# Mutating a nanobody against the protocatechuate 3,4-dioxygenase alpha subunit

This site on the alpha subunit of protocatechuate 3,4-dioxygenase from Actinomycetota poses a problem of mixed chemistry. Acidic and basic side chains lie among aromatic rings on a surface of strands and loops. A binder must cover the rings without stranding a charge or bringing like charges together.

Target sequence: MRTPSQTVGPFFAVGMPPVDGAGSVWLRGRVLDGAGEPVPDAVVEAWQDDPPAFGRSATDAAGRWAVRVHPRYVDLSVFARGLLNHVVTRAYFAADDTDPVLAAVDPTRRHTLIAAAADDGYTLDIHLQGPHETVFFAF

Starting nanobody (VHH): DVQLQESGGGLVQAGGSLRLSCAASGSSIDNLNPGWWRQAPGKEREFVARIFGGRRTFLADSVKGRFTISIDSAENTLALQMNRLKPEDTAVYYCFASGLDDYWGQGTQVTVSS

The predicted pose of the binder on its target:
Amino acid sequence: MRTPSQTVGPFFAVGMPPVDGAGSVWLRGRVLDGAGEPVPDAVVEAWQDDPPAFGRSATDAAGRWAVRVHPRYVDLSVFARGLLNHVVTRAYFAADDTDPVLAAVDPTRRHTLIAAAADDGYTLDIHLQGPHETVFFAF
Amino acid sequence: DVQLQESGGGLVQAGGSLRLSCAASGSSIDNLNPGWWRQAPGKEREFVARIFGGRRTFLADSVKGRFTISIDSAENTLALQMNRLKPEDTAVYYCFASGLDDYWGQGTQVTVSS
Repeated sequence: MRTPSQTVGPFFAVGMPPVDGAGSVWLRGRVLDGAGEPVPDAVVEAWQDDPPAFGRSATDAAGRWAVRVHPRYVDLSVFARGLLNHVVTRAYFAADDTDPVLAAVDPTRRHTLIAAAADDGYTLDIHLQGPHETVFFAF
Repeated sequence: DVQLQESGGGLVQAGGSLRLSCAASGSSIDNLNPGWWRQAPGKEREFVARIFGGRRTFLADSVKGRFTISIDSAENTLALQMNRLKPEDTAVYYCFASGLDDYWGQGTQVTVSS
């Protein structure tokens, strides 16, 4: 039924084809640097498989981003002027011991990938560096 | 300044194959999330295939098993290998890549005759 409201390329509002009506959960967060300060010139790009869904959000002055996704794990790329190469991570909505990617992550750092429930969706801050650094993957 | 240039479009009979290529300049294609979209006459532009994080490939259901997407890092190009083509694959095919901005090619026509 519904097409997720997601932007791809310079053709904003060009529909990404949603496969069903399950993709109405907001995933929001901030992109933060190693000092915990917001990164206002970043772009977060979200991808889900089966069905395919794409989301893309530039951060605002407070480092905030938001994408609409299906309520299952989300692959994320982060681009920023201070990054020589973009970084890739995942957001999970709950711990899932059967997920092989999450199971391979150091248990003491898995929490950096698990979004917290909120009133109308989920939140996950992305820490690019520092003591709270998000786990990033080389897929 | 990133630019994308498609090549390899043309006319082919149903059941045939074509390989599209997209040359990137201004950035390494490995530092982008590149892909292909297409637009058939009278239809909305639709997703075809994408590479995410340099390695993970995603294909639209309508092309799974027939199309393959790949990067050639040495040539800084994205490719779309299209096999078992059908008349329904007739469209203008656009290279795109996303990064700090979104980048689009000019499009290349693919026509599959019955």

Every structure here is computed, as is every verdict on whether binding rises, falls or holds; nothing is measured. Numbering runs sequentially along each chain, with no antibody scheme. Mutations are always in the binder, and each mutant is built on and compared with the running best, initially the starting nanobody.

## L59->T/G99->E

Binder L59 in CDR2 grazes target P52, while G99 in CDR3 hydrogen-bonds through its backbone to target R56. The pair is predicted to be strongly damaging, and no reliable pose emerges. There may be little room for a side chain at 99, though the two mutations cannot be separated.

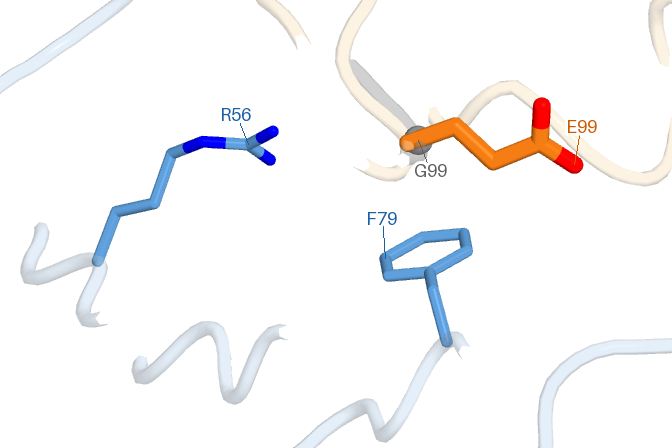
G99->E overlaid on the earlier pose near target R56 and F79, with the old side chain gray, the new one orange and target residues blue. Throughout, dashed lines are the polar contacts of just the one model drawn; the text goes by what most predictions agree on, which may be fewer bonds.

## S98->H/G99->D

Binder S98 hydrogen-bonds to target E45, next to the G99 backbone bond with target R56. Predicted binding is reduced. H98 keeps the E45 bond and both new residues lie against target F79, but the pose shifts, and binder positions 99 and 100 lose their backbone bonds to target R56. The added bulk may push the loop out of place.

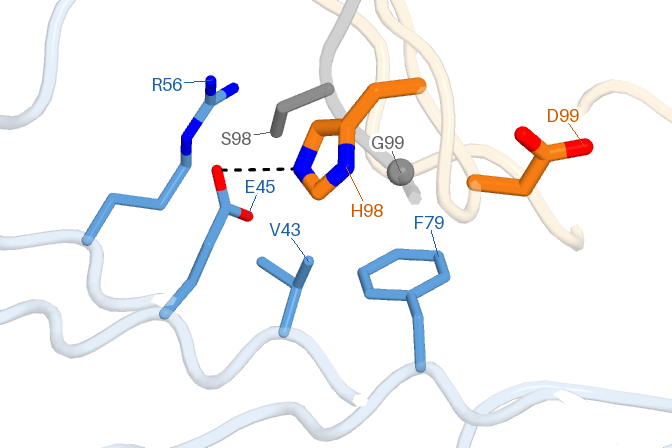
S98->H/G99->D with target V43, E45, R56 and F79.

## F58->L/D101->G

Binder F58 in CDR2 rests on target W47 and D49; D101 in CDR3 only brushes target R56. Predicted binding falls sharply, and the complex cannot be placed with confidence. Leucine may be a poor substitute for a flat ring against tryptophan, and glycine may also loosen CDR3.

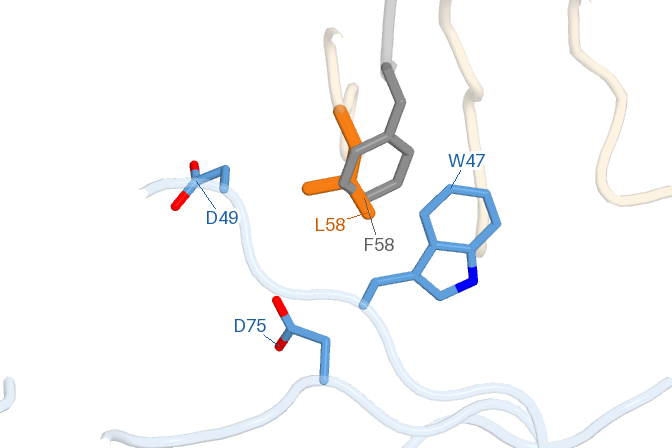
F58->L with target W47, D49 and D75.

## R55->N/R56->N

In CDR2, binder R55 lies against target F139 and hydrogen-bonds to its backbone. Binder R56 forms salt bridges with target D49 and D75, although it is also near target R90. This mutant is predicted to be severely damaging and has no dependable pose. Asparagine is short and neutral, so it probably cannot replace arginine opposite the aspartates.

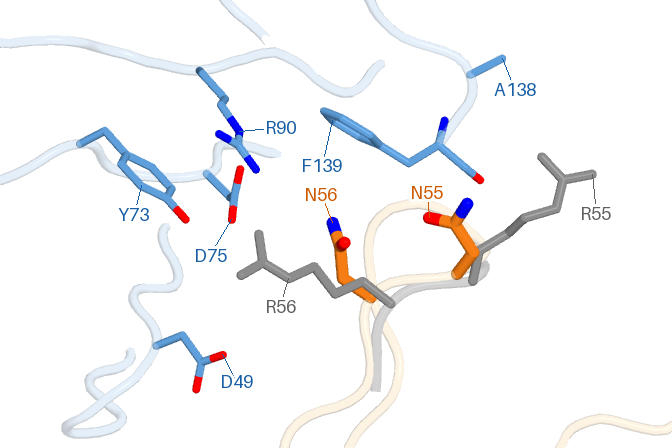
R55->N/R56->N overlaid on the earlier pose near target D49, D75, R90 and F139.

## T57->Q/D102->E

Binder T57 in CDR2 has no lasting target contact. D102 in CDR3 forms a salt bridge with target R56 but sits close to the like charge of target E45. Predicted binding is improved, and both mutations enter the running best.

Q57 also makes no consistent contact. E102 lies against target R56, without the salt bridge in this model, and is no longer close to E45. The longer side chain may relieve repulsion between the acids, although neither mutation is tested alone.

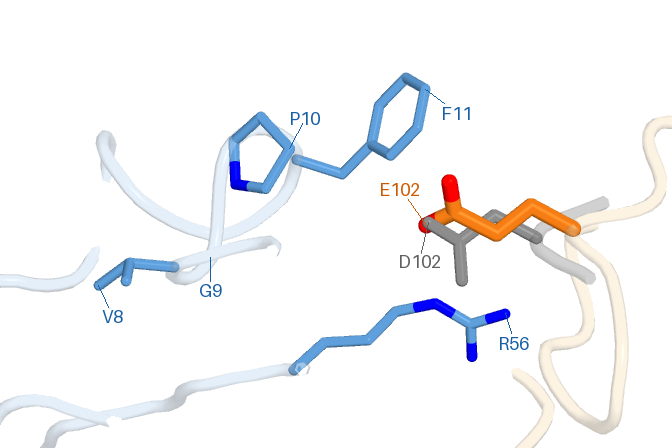
D102->E with target P10, F11 and R56.

## L100->R/E102->R

Binder L100 covers target F79 and A80 and bonds through its backbone to target R56, which E102 also touches. The combination is predicted to be highly damaging, with no credible pose. Added positive charge beside a target arginine is a plausible cause, as is losing the leucine's nonpolar fit.

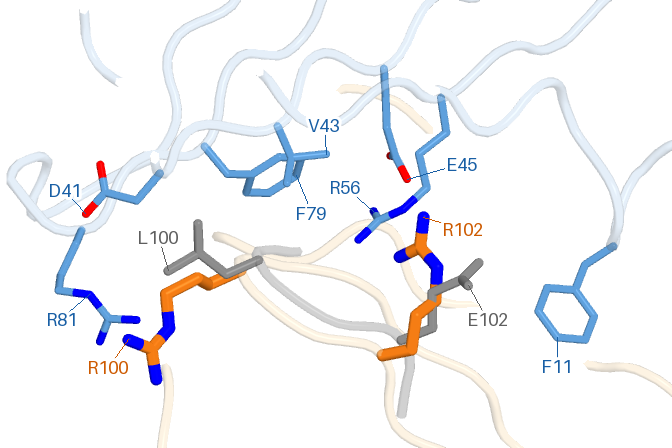
L100->R/E102->R overlaid on the earlier pose near target E45, R56, F79 and R81.

## N31->H/R56->Y

Binder N31 in CDR1 hydrogen-bonds to target L84 and H86 and touches N85; binder R56 pairs with target D49 and D75. Predicted binding is greatly reduced, and the pose is uncertain. Tyrosine cannot form those salt bridges, and histidine may not reproduce the amide's bonding geometry.

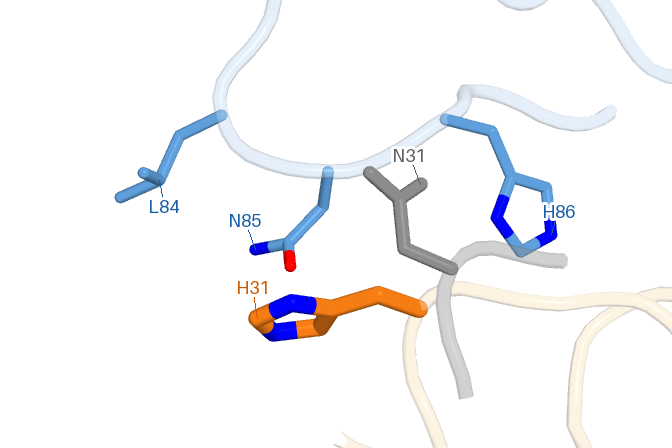
N31->H with target L84, N85 and H86.

## R55->L/G99->E

Binder R55 contacts target F139, and G99 makes its backbone bond to target R56. Together these mutations are predicted to be strongly damaging, again without a trustworthy pose. Glutamate at 99 now appears with two different partners, which casts suspicion on it, though leucine also removes the side-chain hydrogen bond at 55.

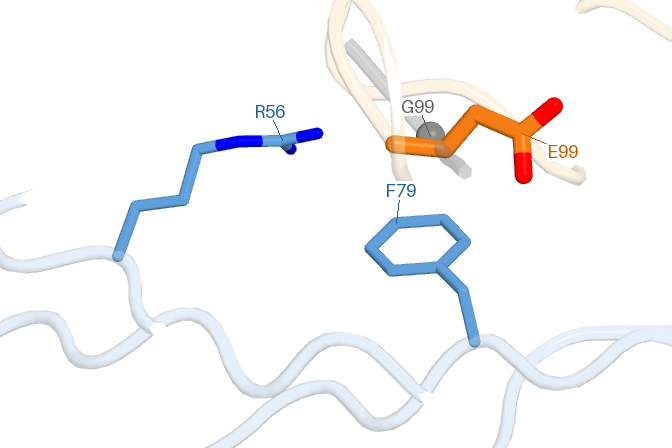
G99->E overlaid on the earlier pose near target R56 and F79.

## F58->H/D101->G

Binder F58 sits on target W47 and D49, while D101 lightly touches target R56. Predicted binding drops steeply. H58 still meets W47 but leaves D49, the pose shifts, and binder E102 comes away from target R56. A smaller, more polar ring may fill this spot poorly, but G101 could share the blame.

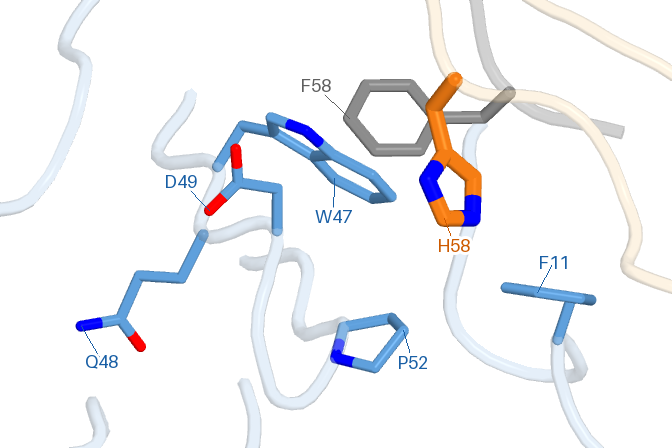
F58->H with target W47, Q48, D49 and P52.

## N33->H/R50->Y

Both binder residues engage target E45: N33 in CDR1 by a hydrogen bond, R50 in CDR2 by a salt bridge. The mutant is predicted to be severely damaging.

Both new side chains hydrogen-bond to E45. H33 also reaches target F79 and H86, Y50 lies on target W47 and F54, and binder E102 gains a salt bridge to target R56. These additions apparently cannot compensate, perhaps because E45 has lost its positive partner.

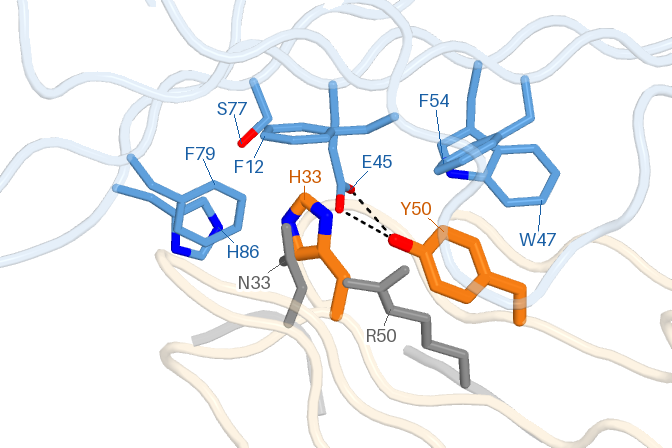
N33->H/R50->Y with target E45, W47, F54, F79 and H86.

## F58->S/D101->N

Binder F58 covers target W47 and D49, and D101 is at the fringe of target R56. Predicted binding is much reduced, with no convincing pose. Serine would leave the tryptophan largely uncovered, which seems a likelier cause than the modest change at 101.

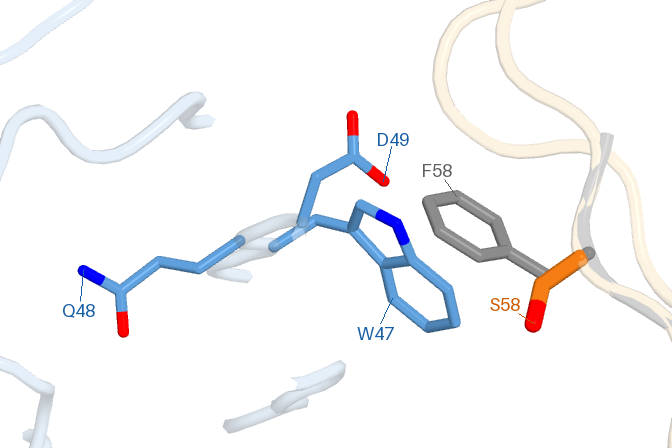
F58->S overlaid on the earlier pose near target W47, Q48 and D49.

## L32->Y/S98->G

Binder L32 in CDR1 skims target F79 and H86; S98 hydrogen-bonds to target E45. The predicted loss of binding is large. Y32 makes no firmer contact, and G98 has no hydroxyl to offer E45. The pose shifts, adding some packing elsewhere but costing binder N31 its bonds to the target L84 and H86 backbones. Lost polar anchoring may outweigh that packing.

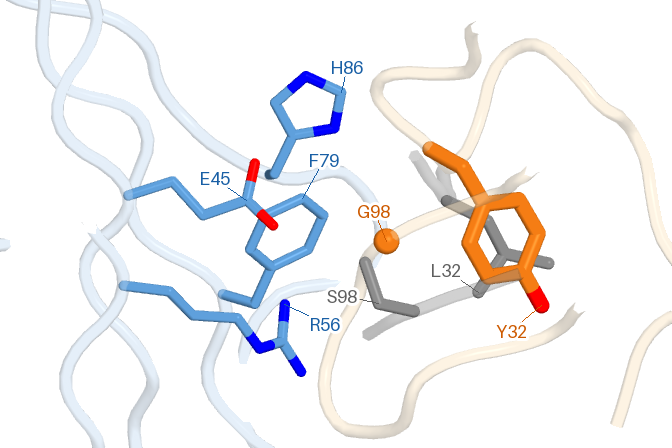
L32->Y/S98->G with target E45, R56, F79 and H86.

## G53->R/R56->M

Binder G53 in CDR2 makes glancing contact with target S77, H86 and V88, and binder R56 bridges to target D49 and D75. The pair is predicted to be highly damaging and yields no reliable pose. Methionine offers length without charge, while an arginine at 53 may crowd the target surface without replacing the lost pairing.

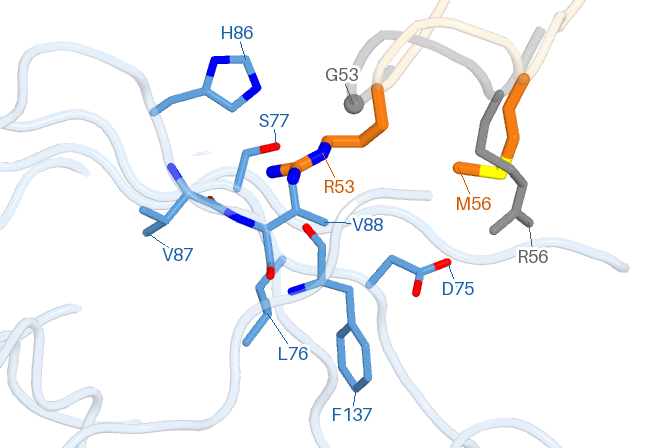
G53->R/R56->M overlaid on the earlier pose near target D75, S77, H86 and V88.

## F52->Y/D101->E

Binder F52 in CDR2 is nestled against target E45, W47, D75, L76 and S77; D101 grazes target R56. Predicted binding is greatly reduced, and no pose is well supported. Both changes are chemically small, but an extra hydroxyl may not fit at the enclosed position 52. An effect of E101 cannot be excluded.

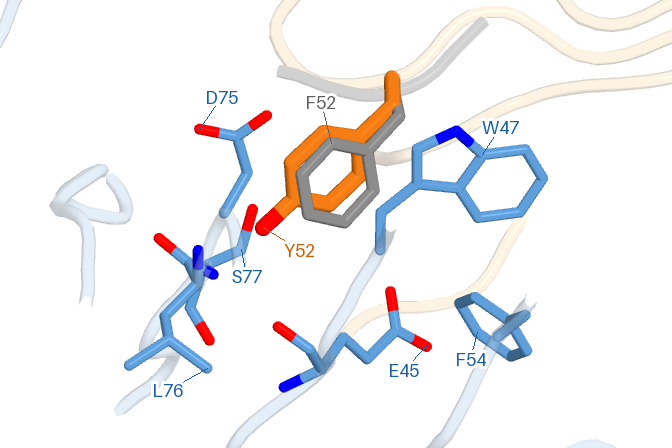
F52->Y overlaid on the earlier pose near target E45, W47, D75 and S77.

## N33->P/G99->A

Binder N33 hydrogen-bonds to target E45, and the G99 backbone to target R56. This combination is predicted to be strongly damaging, leaving the pose unresolved. Proline cannot donate a hydrogen bond, and even alanine may restrict a backbone shape that glycine allows.

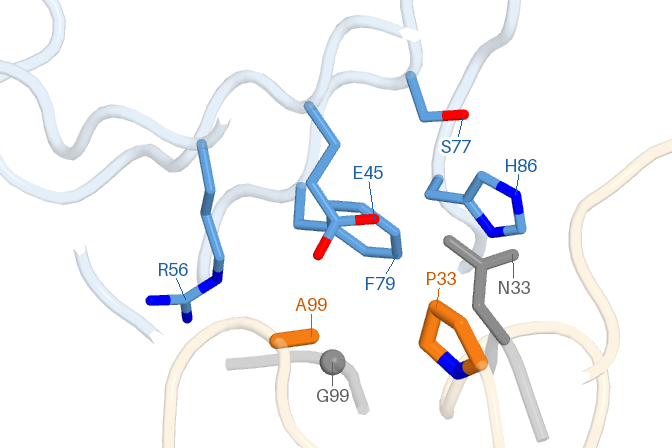
N33->P/G99->A overlaid on the earlier pose near target E45, R56, S77 and F79.

## F52->L/G54->K

Binder F52 lies against target E45, W47 and the D75 to S77 stretch, while G54 in CDR2 has no persistent contact. The mutant is predicted to be advantageous and becomes the running best.

L52 touches target W47, D75 and V88, and K54 forms a backbone-to-backbone hydrogen bond with target F139. Binder N33 gains contact with target F79 and takes over bonding to H86 from binder N31. Binder R56 gives up target D49 and settles against F139. A smaller residue at 52 may let CDR2 reseat, but neither mutation can be credited alone.

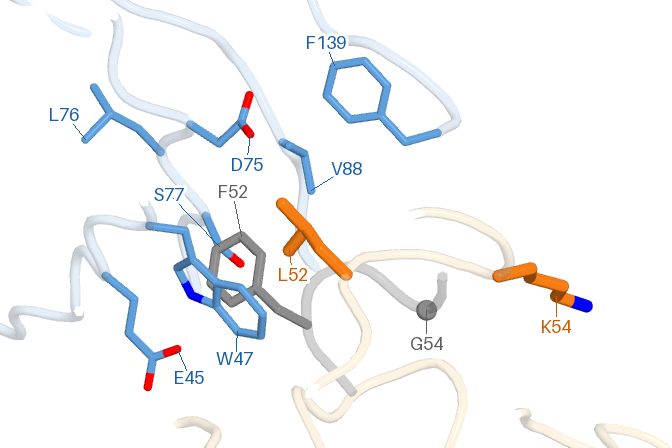
F52->L/G54->K with target W47, D75, V88 and F139.

## R55->W/F58->M

Binder R55 now only brushes target A138 and F139, while F58 lies across target W47, Q48, D49 and F54. Predicted binding is reduced.

W55 spreads over a patch including target V88, F137 and F139, and M58 keeps W47, D49 and F54. Binder R56 regains its bridge to target D49 but leaves F139. Binder K54 loses its backbone bond, and E102 loses the salt bridge to target R56 that it has in the running best. Broader packing seems not to repay these losses and the missing ring at 58.

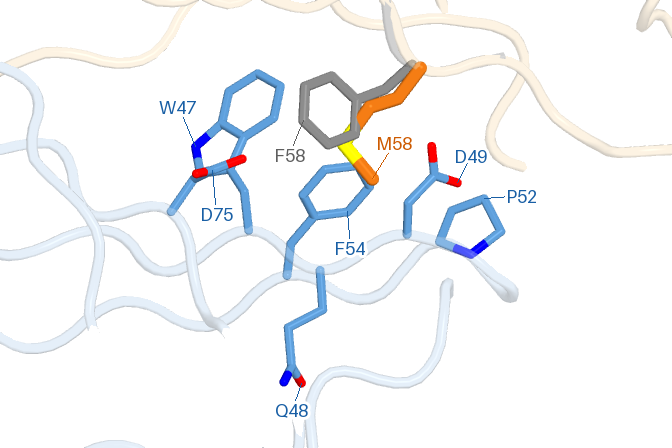
F58->M with target W47, D49, P52 and F54.

## The overall best design

The best design carries F52->L/G54->K/T57->Q/D102->E. Its predicted binding is greatly improved over the start, and its interface is modelled with confidence.

Final sequence: DVQLQESGGGLVQAGGSLRLSCAASGSSIDNLNPGWWRQAPGKEREFVARILGKRRQFLADSVKGRFTISIDSAENTLALQMNRLKPEDTAVYYCFASGLDEYWGQGTQVTVSS

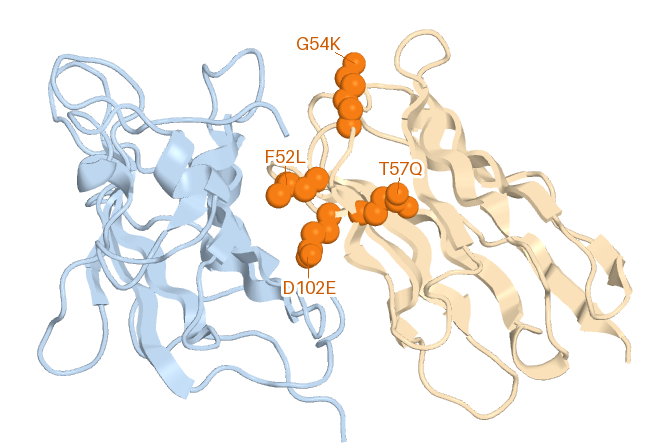
The whole final complex, with the target pale blue, the binder pale orange and the side chains that differ from the start as orange spheres.

## What this target wants from a binder

Because all mutations come in pairs, preferences at single positions are inferences. The predictions favor surrounding target E45 with a positive charge at binder 50 and small hydrogen-bond donors at 33 and 98. They also favor arginine at binder 56 opposite target D75, and asparagine at binder 31 against the target L84 backbone.

Around target W47, the preferred side chains are phenylalanine at binder 58 and a compact nonpolar residue at 52. Leucine serves there when paired with K54, whose modelled bond to target F139 uses the backbone. Target R56 is best met by the backbones of binder G99 and L100 and by glutamate at 102, with the L100 side chain covering target F79 and A80.

The predictions argue against a side chain at binder 99, positive charge facing target R56, tyrosine at binder 52, replacing the ring at 58, and neutralizing binder 50 or 56. Extra packing is not favored when it costs established hydrogen bonds or charge pairs.